User: How can a helical binder grip a surface where exposed hydrophobic side chains lie among polar loops and charges of both signs? My target is Escherichia coli dihydrofolate reductase type 9.

Target: MASLNMIVAVNKTGGIGFENQIPWHEPEDLKHFKAVTMNSVLIMGRKTFASLPKVLPGRLHVVVSKTVPPTQNTDQVVYVSTYQIAVRTASLLVDKPEYSQIFVIGGKSAYENLAAYVDKLYLTRVQLNTQQDTELDLSLFKSWKLVSEVPTITENKTKLIFQIWINPNPISEEPTC

Starting 69-residue minibinder: DWRRFFRAARRAARGVRGLSPSEFRKLLREFVRQAEQRLAKIKDPRERREFEREFRRLLRFFRREWDAR

Co-folded model of the target and the binder:
């Protein structure tokens, strides 16, 4: 089975969203997201997919939704009902060099249900306090090893820290949910 | 009848070795779409579990056939 990755940006208090949107606009984080996830299969929840401004070029989208039946798929989008089916489907869609990796890109439910199965976390620390209604519990990664940390200051004068964390003991079996 | 659906899908899966990656992805997406549509209509928990088991078995079979090319 192909390895799983996660990518997420959090504010100082673990916030990841407000009213189904990212509560900051930082072009440097968007560039980082694109560079990391290009040529990948993306696993996401329905609300995260709805928040995207468009279907992301160069990436395949596996969208987990239990309460909305799939009404259409496109060449880049497939709906699935469970995280287990999402991971199996994403693994079959991986085909190097065109689609080489799998990324969990949110939201809260996807991160929390899949974190134990993930090999690598790309974590952006956004040094802001923003309004939020959705948080990621960073204690999920308390045993993980920080292997890269790159601070930067954006054109908006926001401090960002790009981190990479490695899960020392990812679960090798499939998700059960 | 969703059991007929899975029998037909298994027959289609035996033919994937001749497909391009793009053709395989298209077939896989359509299989998943049709499976999820049928699952959404099944209300009985026992029947849902049986369907889900067959769904996972088919995805594993697609994996084996695709990897064998």

Advisor: It has to cover the greasy patch while giving nearby polar groups partners. Here the binder's second and third helices lie over target Val78, Ile85, Leu92 and Leu93, bordered by Asp75, Arg88, Asp95 and Glu98. Every structure and change in binding is computed, not measured.

User: What happens to binding if we go with Arg29→Asn and Arg63→Met in the binder?

Advisor: It is predicted to get far weaker. Arg29, on helix 2, forms a salt bridge with target Asp75 and hydrogen-bonds to that loop's backbone. Arg63, on helix 3, bonds to target Ser91's backbone and rests on Leu92. The variant has no reliable pose, so the blame cannot be divided. The start remains the running best.

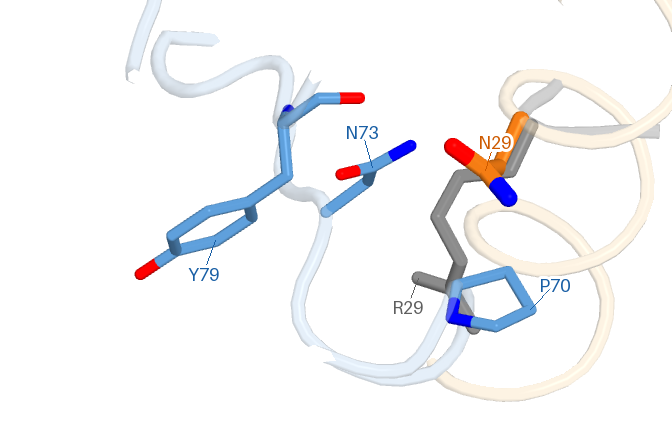
Arg29→Asn near target Pro70, Asn73 and Tyr79, with the old binder overlaid on the new pose (old side chain gray, new orange, target blue). Only one of the repeated predictions is pictured each time, with dashes for its possible hydrogen bonds; the text goes by what most predictions agree on, which may be fewer bonds.

User: What happens in the variant with Glu36→Met and Arg60→Tyr?

Advisor: Predicted binding goes down. On helix 2, Met36 still touches target Val80 and Ser81 but lacks glutamate's hydrogen bonds to Ser81, a plausible cost. On helix 3, Tyr60 removes a positive charge beside target Arg88 but only grazes it. Salt bridges to target Asp75 and Asp95 also disappear.

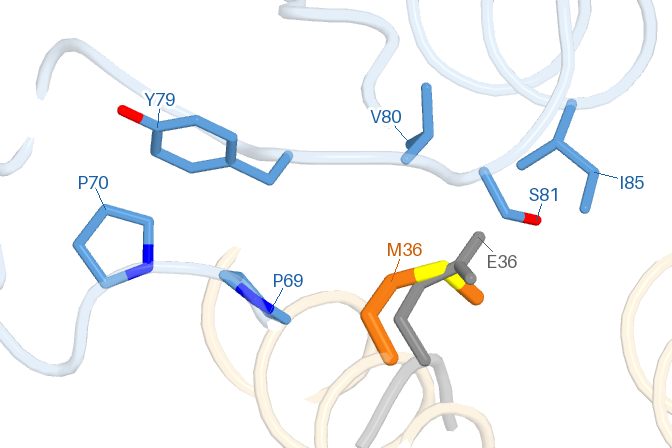
Glu36→Met beside target Val80 and Ser81.

User: Would swapping the running best for the Trp2→Phe, Lys43→Arg variant improve our hit?

Advisor: Yes, a predicted improvement, and both substitutions carry forward. Position 2 lies in helix 1 and position 43 in a loop. Neither makes lasting contact with the target before or after, so the contacts don't explain the gain.

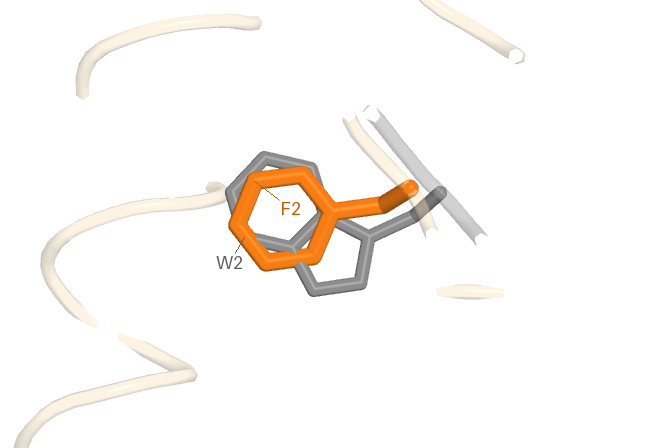
Trp2→Phe, with no target residue near enough to draw.

User: What if we go with Arg29→Gln and Arg33→Leu?

Advisor: Modelled binding gets weaker. Gln29 still hydrogen-bonds to the target loop but cannot form the salt bridge with its Asp75. One turn along, Leu33 lies against that loop, giving up arginine's bond to target Thr71's backbone. Either loss could matter.

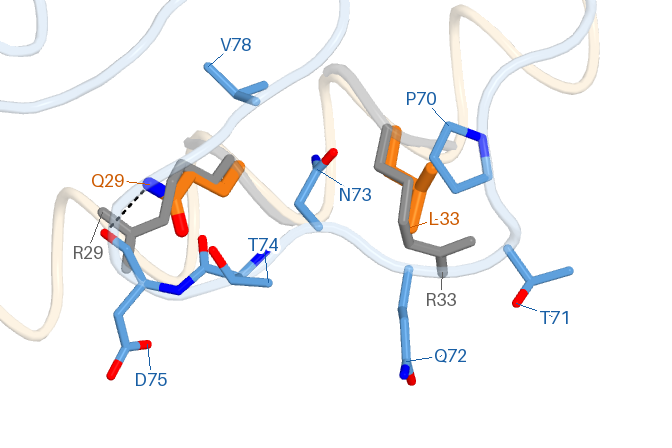
Arg29→Gln and Arg33→Leu along target Thr71, Asn73 and Asp75.

User: How does binding fare with Arg60→Asp and Arg63→Tyr?

Advisor: It is expected to drop sharply. Asp60 should relieve repulsion from target Arg88, while Tyr63 replaces a flexible chain at target Ser91 and Leu92 with a rigid ring. The ring may fit badly, but there is no trustworthy pose to check.

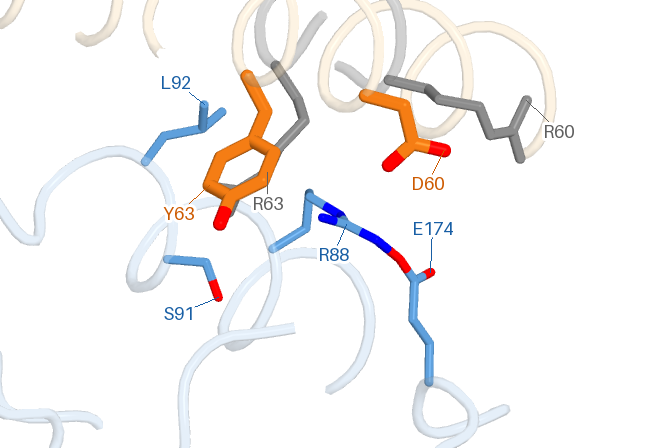
Arg60→Asp and Arg63→Tyr near target Arg88, Ser91 and Leu92.

User: Would Arg25→Ile with Glu36→Leu improve on the running best?

Advisor: No, a large predicted setback. Arg25, on helix 2, pairs with target Asp95 and Glu98 and lies against Leu93 and Tyr99, while binder Glu36 bonds to target Ser81. The new placement is uncertain, but hydrocarbon side chains can supply neither set of polar interactions.

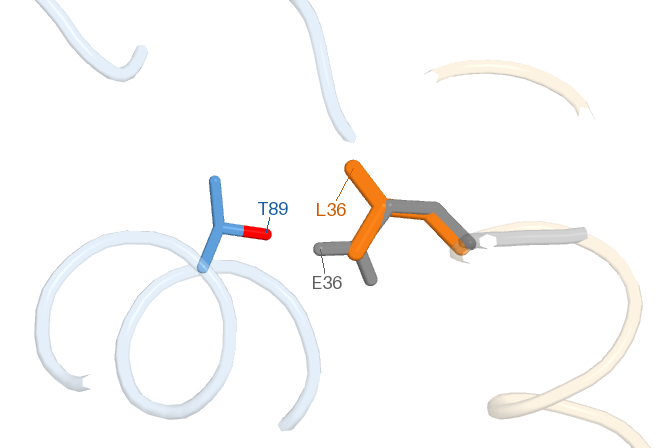
Glu36→Leu near target Thr89, with the old binder overlaid on the new pose.

User: What happens if we choose Pro21→Arg and Arg63→Tyr?

Advisor: Computed binding gets much weaker. Pro21, early in helix 2, touches target Asp95, so arginine might seem a natural partner, yet no convincing pose emerges. Both trials containing Tyr63 fare badly, which casts suspicion on it without isolating it.

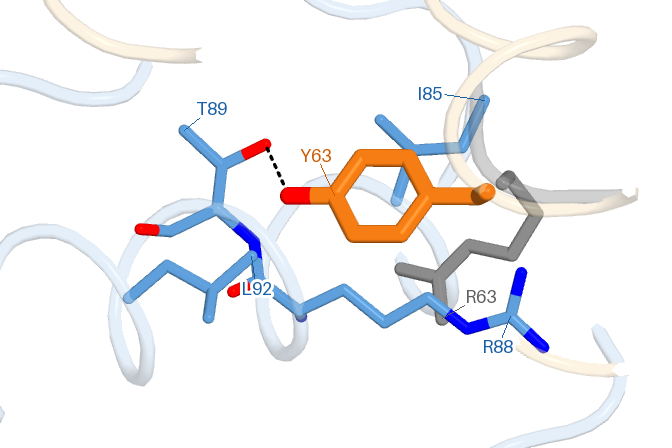
Arg63→Tyr near target Arg88 and Leu92, with the old binder overlaid on the new pose.

User: What about binding in the Arg63→Ser, Arg69→Leu variant?

Advisor: It is predicted to go down. Short Ser63 loses the bond to target Ser91 and only brushes Arg88 and Leu92. At the binder's tail, Leu69 gives up a salt bridge with target Asp95. Thinner coverage of target Leu92 may contribute.

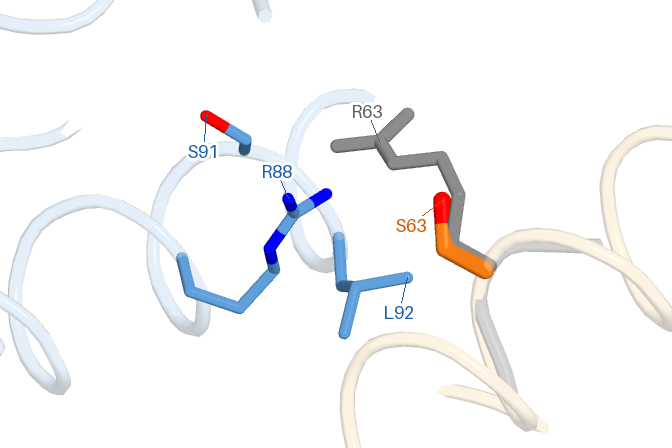
Arg63→Ser beside target Arg88, Ser91 and Leu92.

User: Would switching to Phe24→Tyr and Gln37→Arg improve our hit?

Advisor: No, a modelled setback. Both sit on helix 2. Tyr24 trades phenylalanine's packing against target Leu92 for a hydrogen bond to its backbone. Arg37 touches more of the target loop, moving a hydrogen bond from its Pro70 backbone to Pro69. A polar group at position 24 may suit the greasy patch poorly.

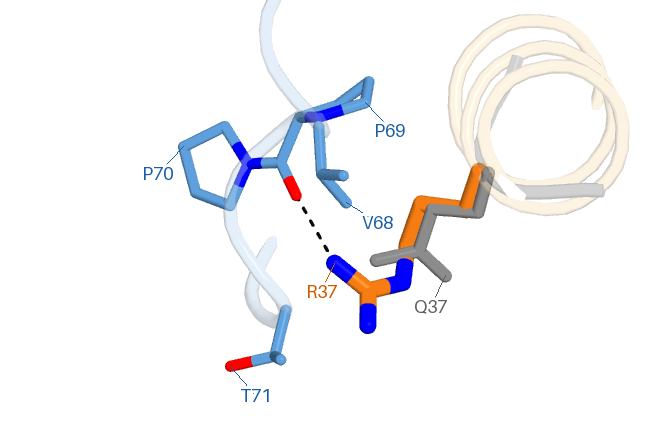
Gln37→Arg beside target Val68, Pro69, Pro70 and Thr71.

User: What happens if we go with Phe55→Ser and Arg63→His?

Advisor: Predicted binding gets far weaker. Phe55, on helix 3, covers target Ile85, and binder Arg63 reaches target Ser91 and Leu92. Serine is probably too small and polar to replace the ring, though the variant's placement is unresolved and histidine may share the blame.

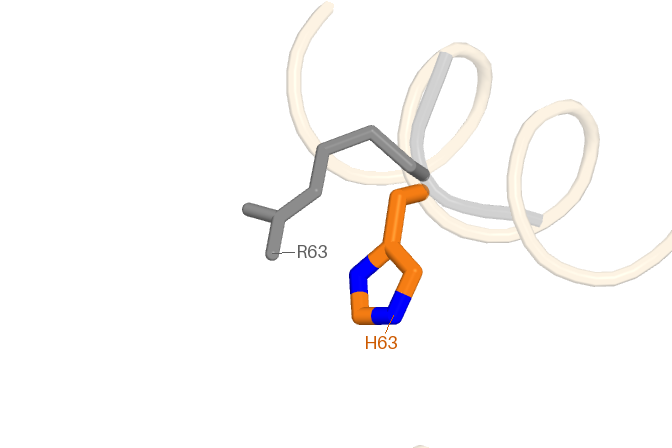
Arg63→His, with the old binder overlaid on the new pose and no target residue near enough to draw.

User: And in the Arg29→Ser, Phe55→Val variant?

Advisor: Binding is expected to fall steeply. No dependable pose shows the new contacts, but Ser29 lacks the charge to pair with target Asp75, and Val55 offers target Ile85 less surface. Two separate footholds may be weakened at once.

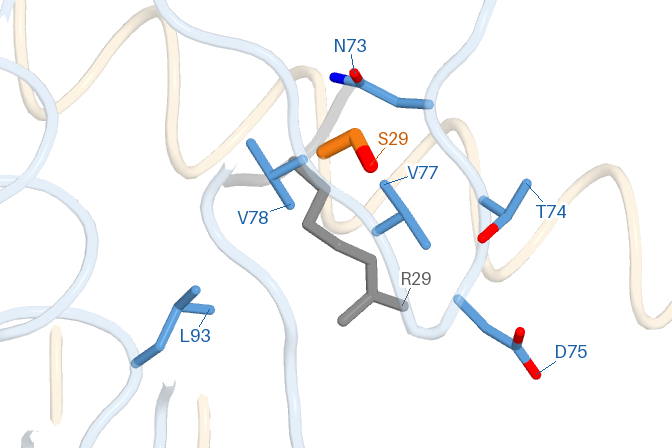
Arg29→Ser near target Thr74, Asp75 and Val78.

User: Would Arg60→Asp with Arg63→Gln beat the running best?

Advisor: Yes, a slight predicted improvement, and both carry forward. Asp60 turns the repulsion from target Arg88 into a salt bridge. Gln63 keeps contact with target Leu92 without the Ser91 bond, so that bond appears dispensable. The earlier Asp60 variant differs only in having Tyr63, so glutamine is clearly favored over tyrosine here.

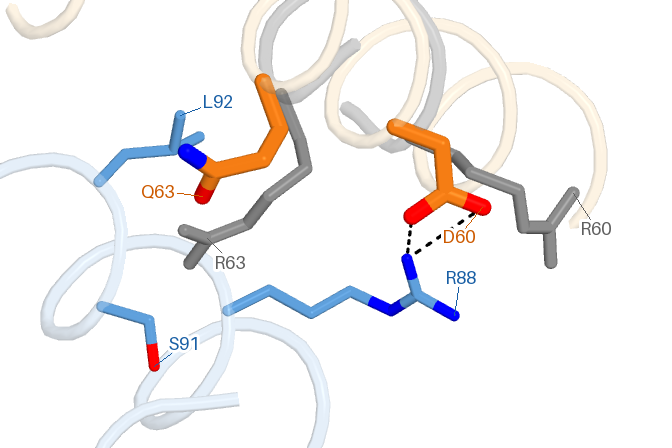
Arg60→Asp and Arg63→Gln beside target Arg88, Ser91 and Leu92.

User: What happens to binding with Glu36→Asn and Arg56→His?

Advisor: It weakens in the prediction. Shorter Asn36 bonds to the backbone of target Pro70 and Tyr79 instead of Ser81. On helix 3, His56 stays against target Gln84 and Arg88, exchanging hydrogen bonds with them for one to Glu174. Losing the Ser81 bonds is again a plausible cause.

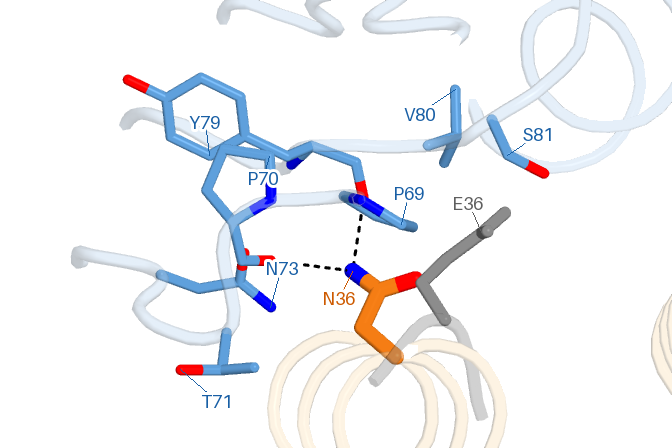
Glu36→Asn among target Pro70, Tyr79 and Ser81.

User: What happens in the Phe55→Tyr, Arg56→Leu variant?

Advisor: Computed binding goes up, making this the running best. Tyr55 keeps a ring on target Ile85. Leu56 loses a hydrogen bond to target Gln84 but still nestles against it and Arg88, without arginine's repelling charge. That relief may explain the gain, though neither substitution is tested alone.

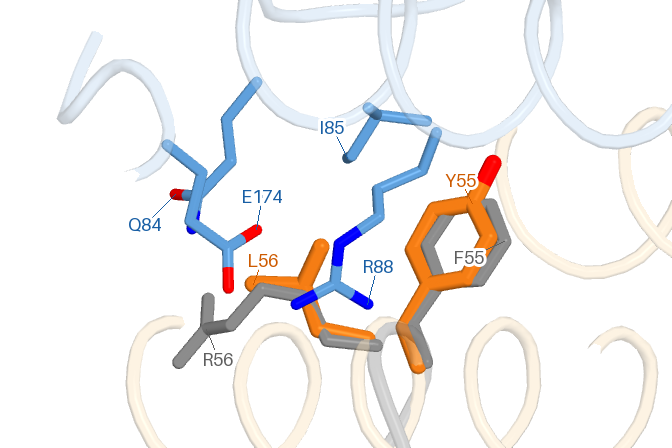
Phe55→Tyr and Arg56→Leu beside target Gln84, Ile85 and Arg88.

User: Would swapping in Tyr55→Phe and Asp60→Glu improve our hit?

Advisor: No, it is predicted to be a lateral change, so the running best stays. Either ring meets target Ile85, and either acid pairs with target Arg88. This suggests that the hydroxyl and the acid's length matter little.

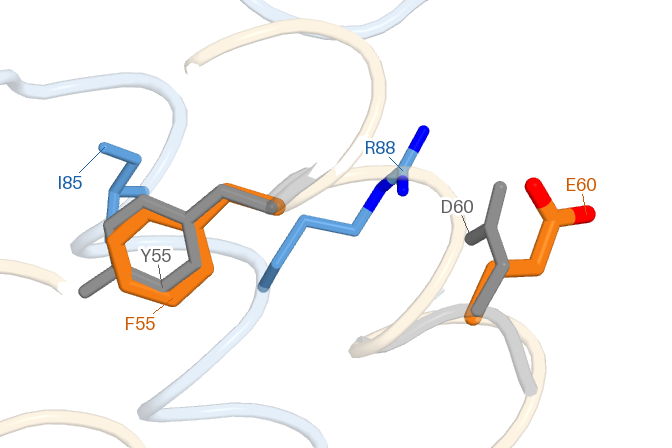
Tyr55→Phe and Asp60→Glu beside target Ile85 and Arg88.

User: What if we go with Phe24→Trp and Tyr55→Leu?

Advisor: Modelled binding gets weaker. Trp24 keeps contact with target Leu92 and adds a bond to its backbone, and binder Leu55 still touches target Ile85. However, binder Asp60 loses its salt bridge, perhaps because the altered shapes shift how the helices sit.

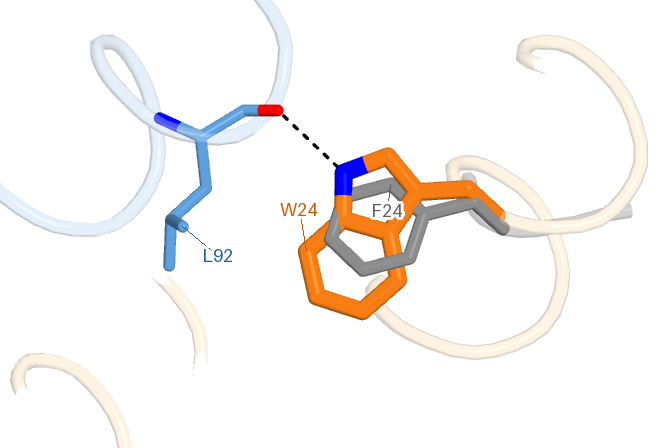
Phe24→Trp beside target Leu92.

User: Which design comes out best overall?

Advisor: The one carrying Trp2→Phe, Lys43→Arg, Phe55→Tyr, Arg56→Leu, Arg60→Asp and Arg63→Gln. It is predicted to bind far better than the start, with a confidently modelled interface.

Its sequence: DFRRFFRAARRAARGVRGLSPSEFRKLLREFVRQAEQRLAKIRDPRERREFEREYLRLLDFFQREWDAR

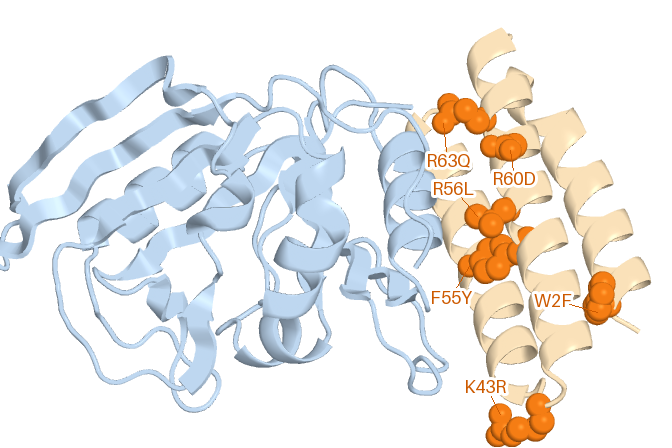
The final complex, with the target pale blue, the binder pale orange and side chains differing from the start as orange spheres.

User: So what does this target want from a binder?

Advisor: The predictions favor a hydrophobic center: binder Phe24, Leu28, Leu59 and Phe62 around target Leu92, binder Val32 on target Val78, and an aromatic residue at 55 on target Ile85. Around it they favor matched polar partners: binder Arg25 for target Asp95 and Glu98, Arg29 for target Asp75, and Glu36 for target Ser81. Near target Arg88, they prefer leucine at 56 and an acid at 60, with glutamine at 63 reaching target Leu92.

They disfavor removing the charges at binder positions 25, 29 and 36, rings at 63, smaller side chains at 55, and larger, hydrogen-bonding rings at 24. Because the substitutions come in pairs, most of these single-position preferences remain inferences.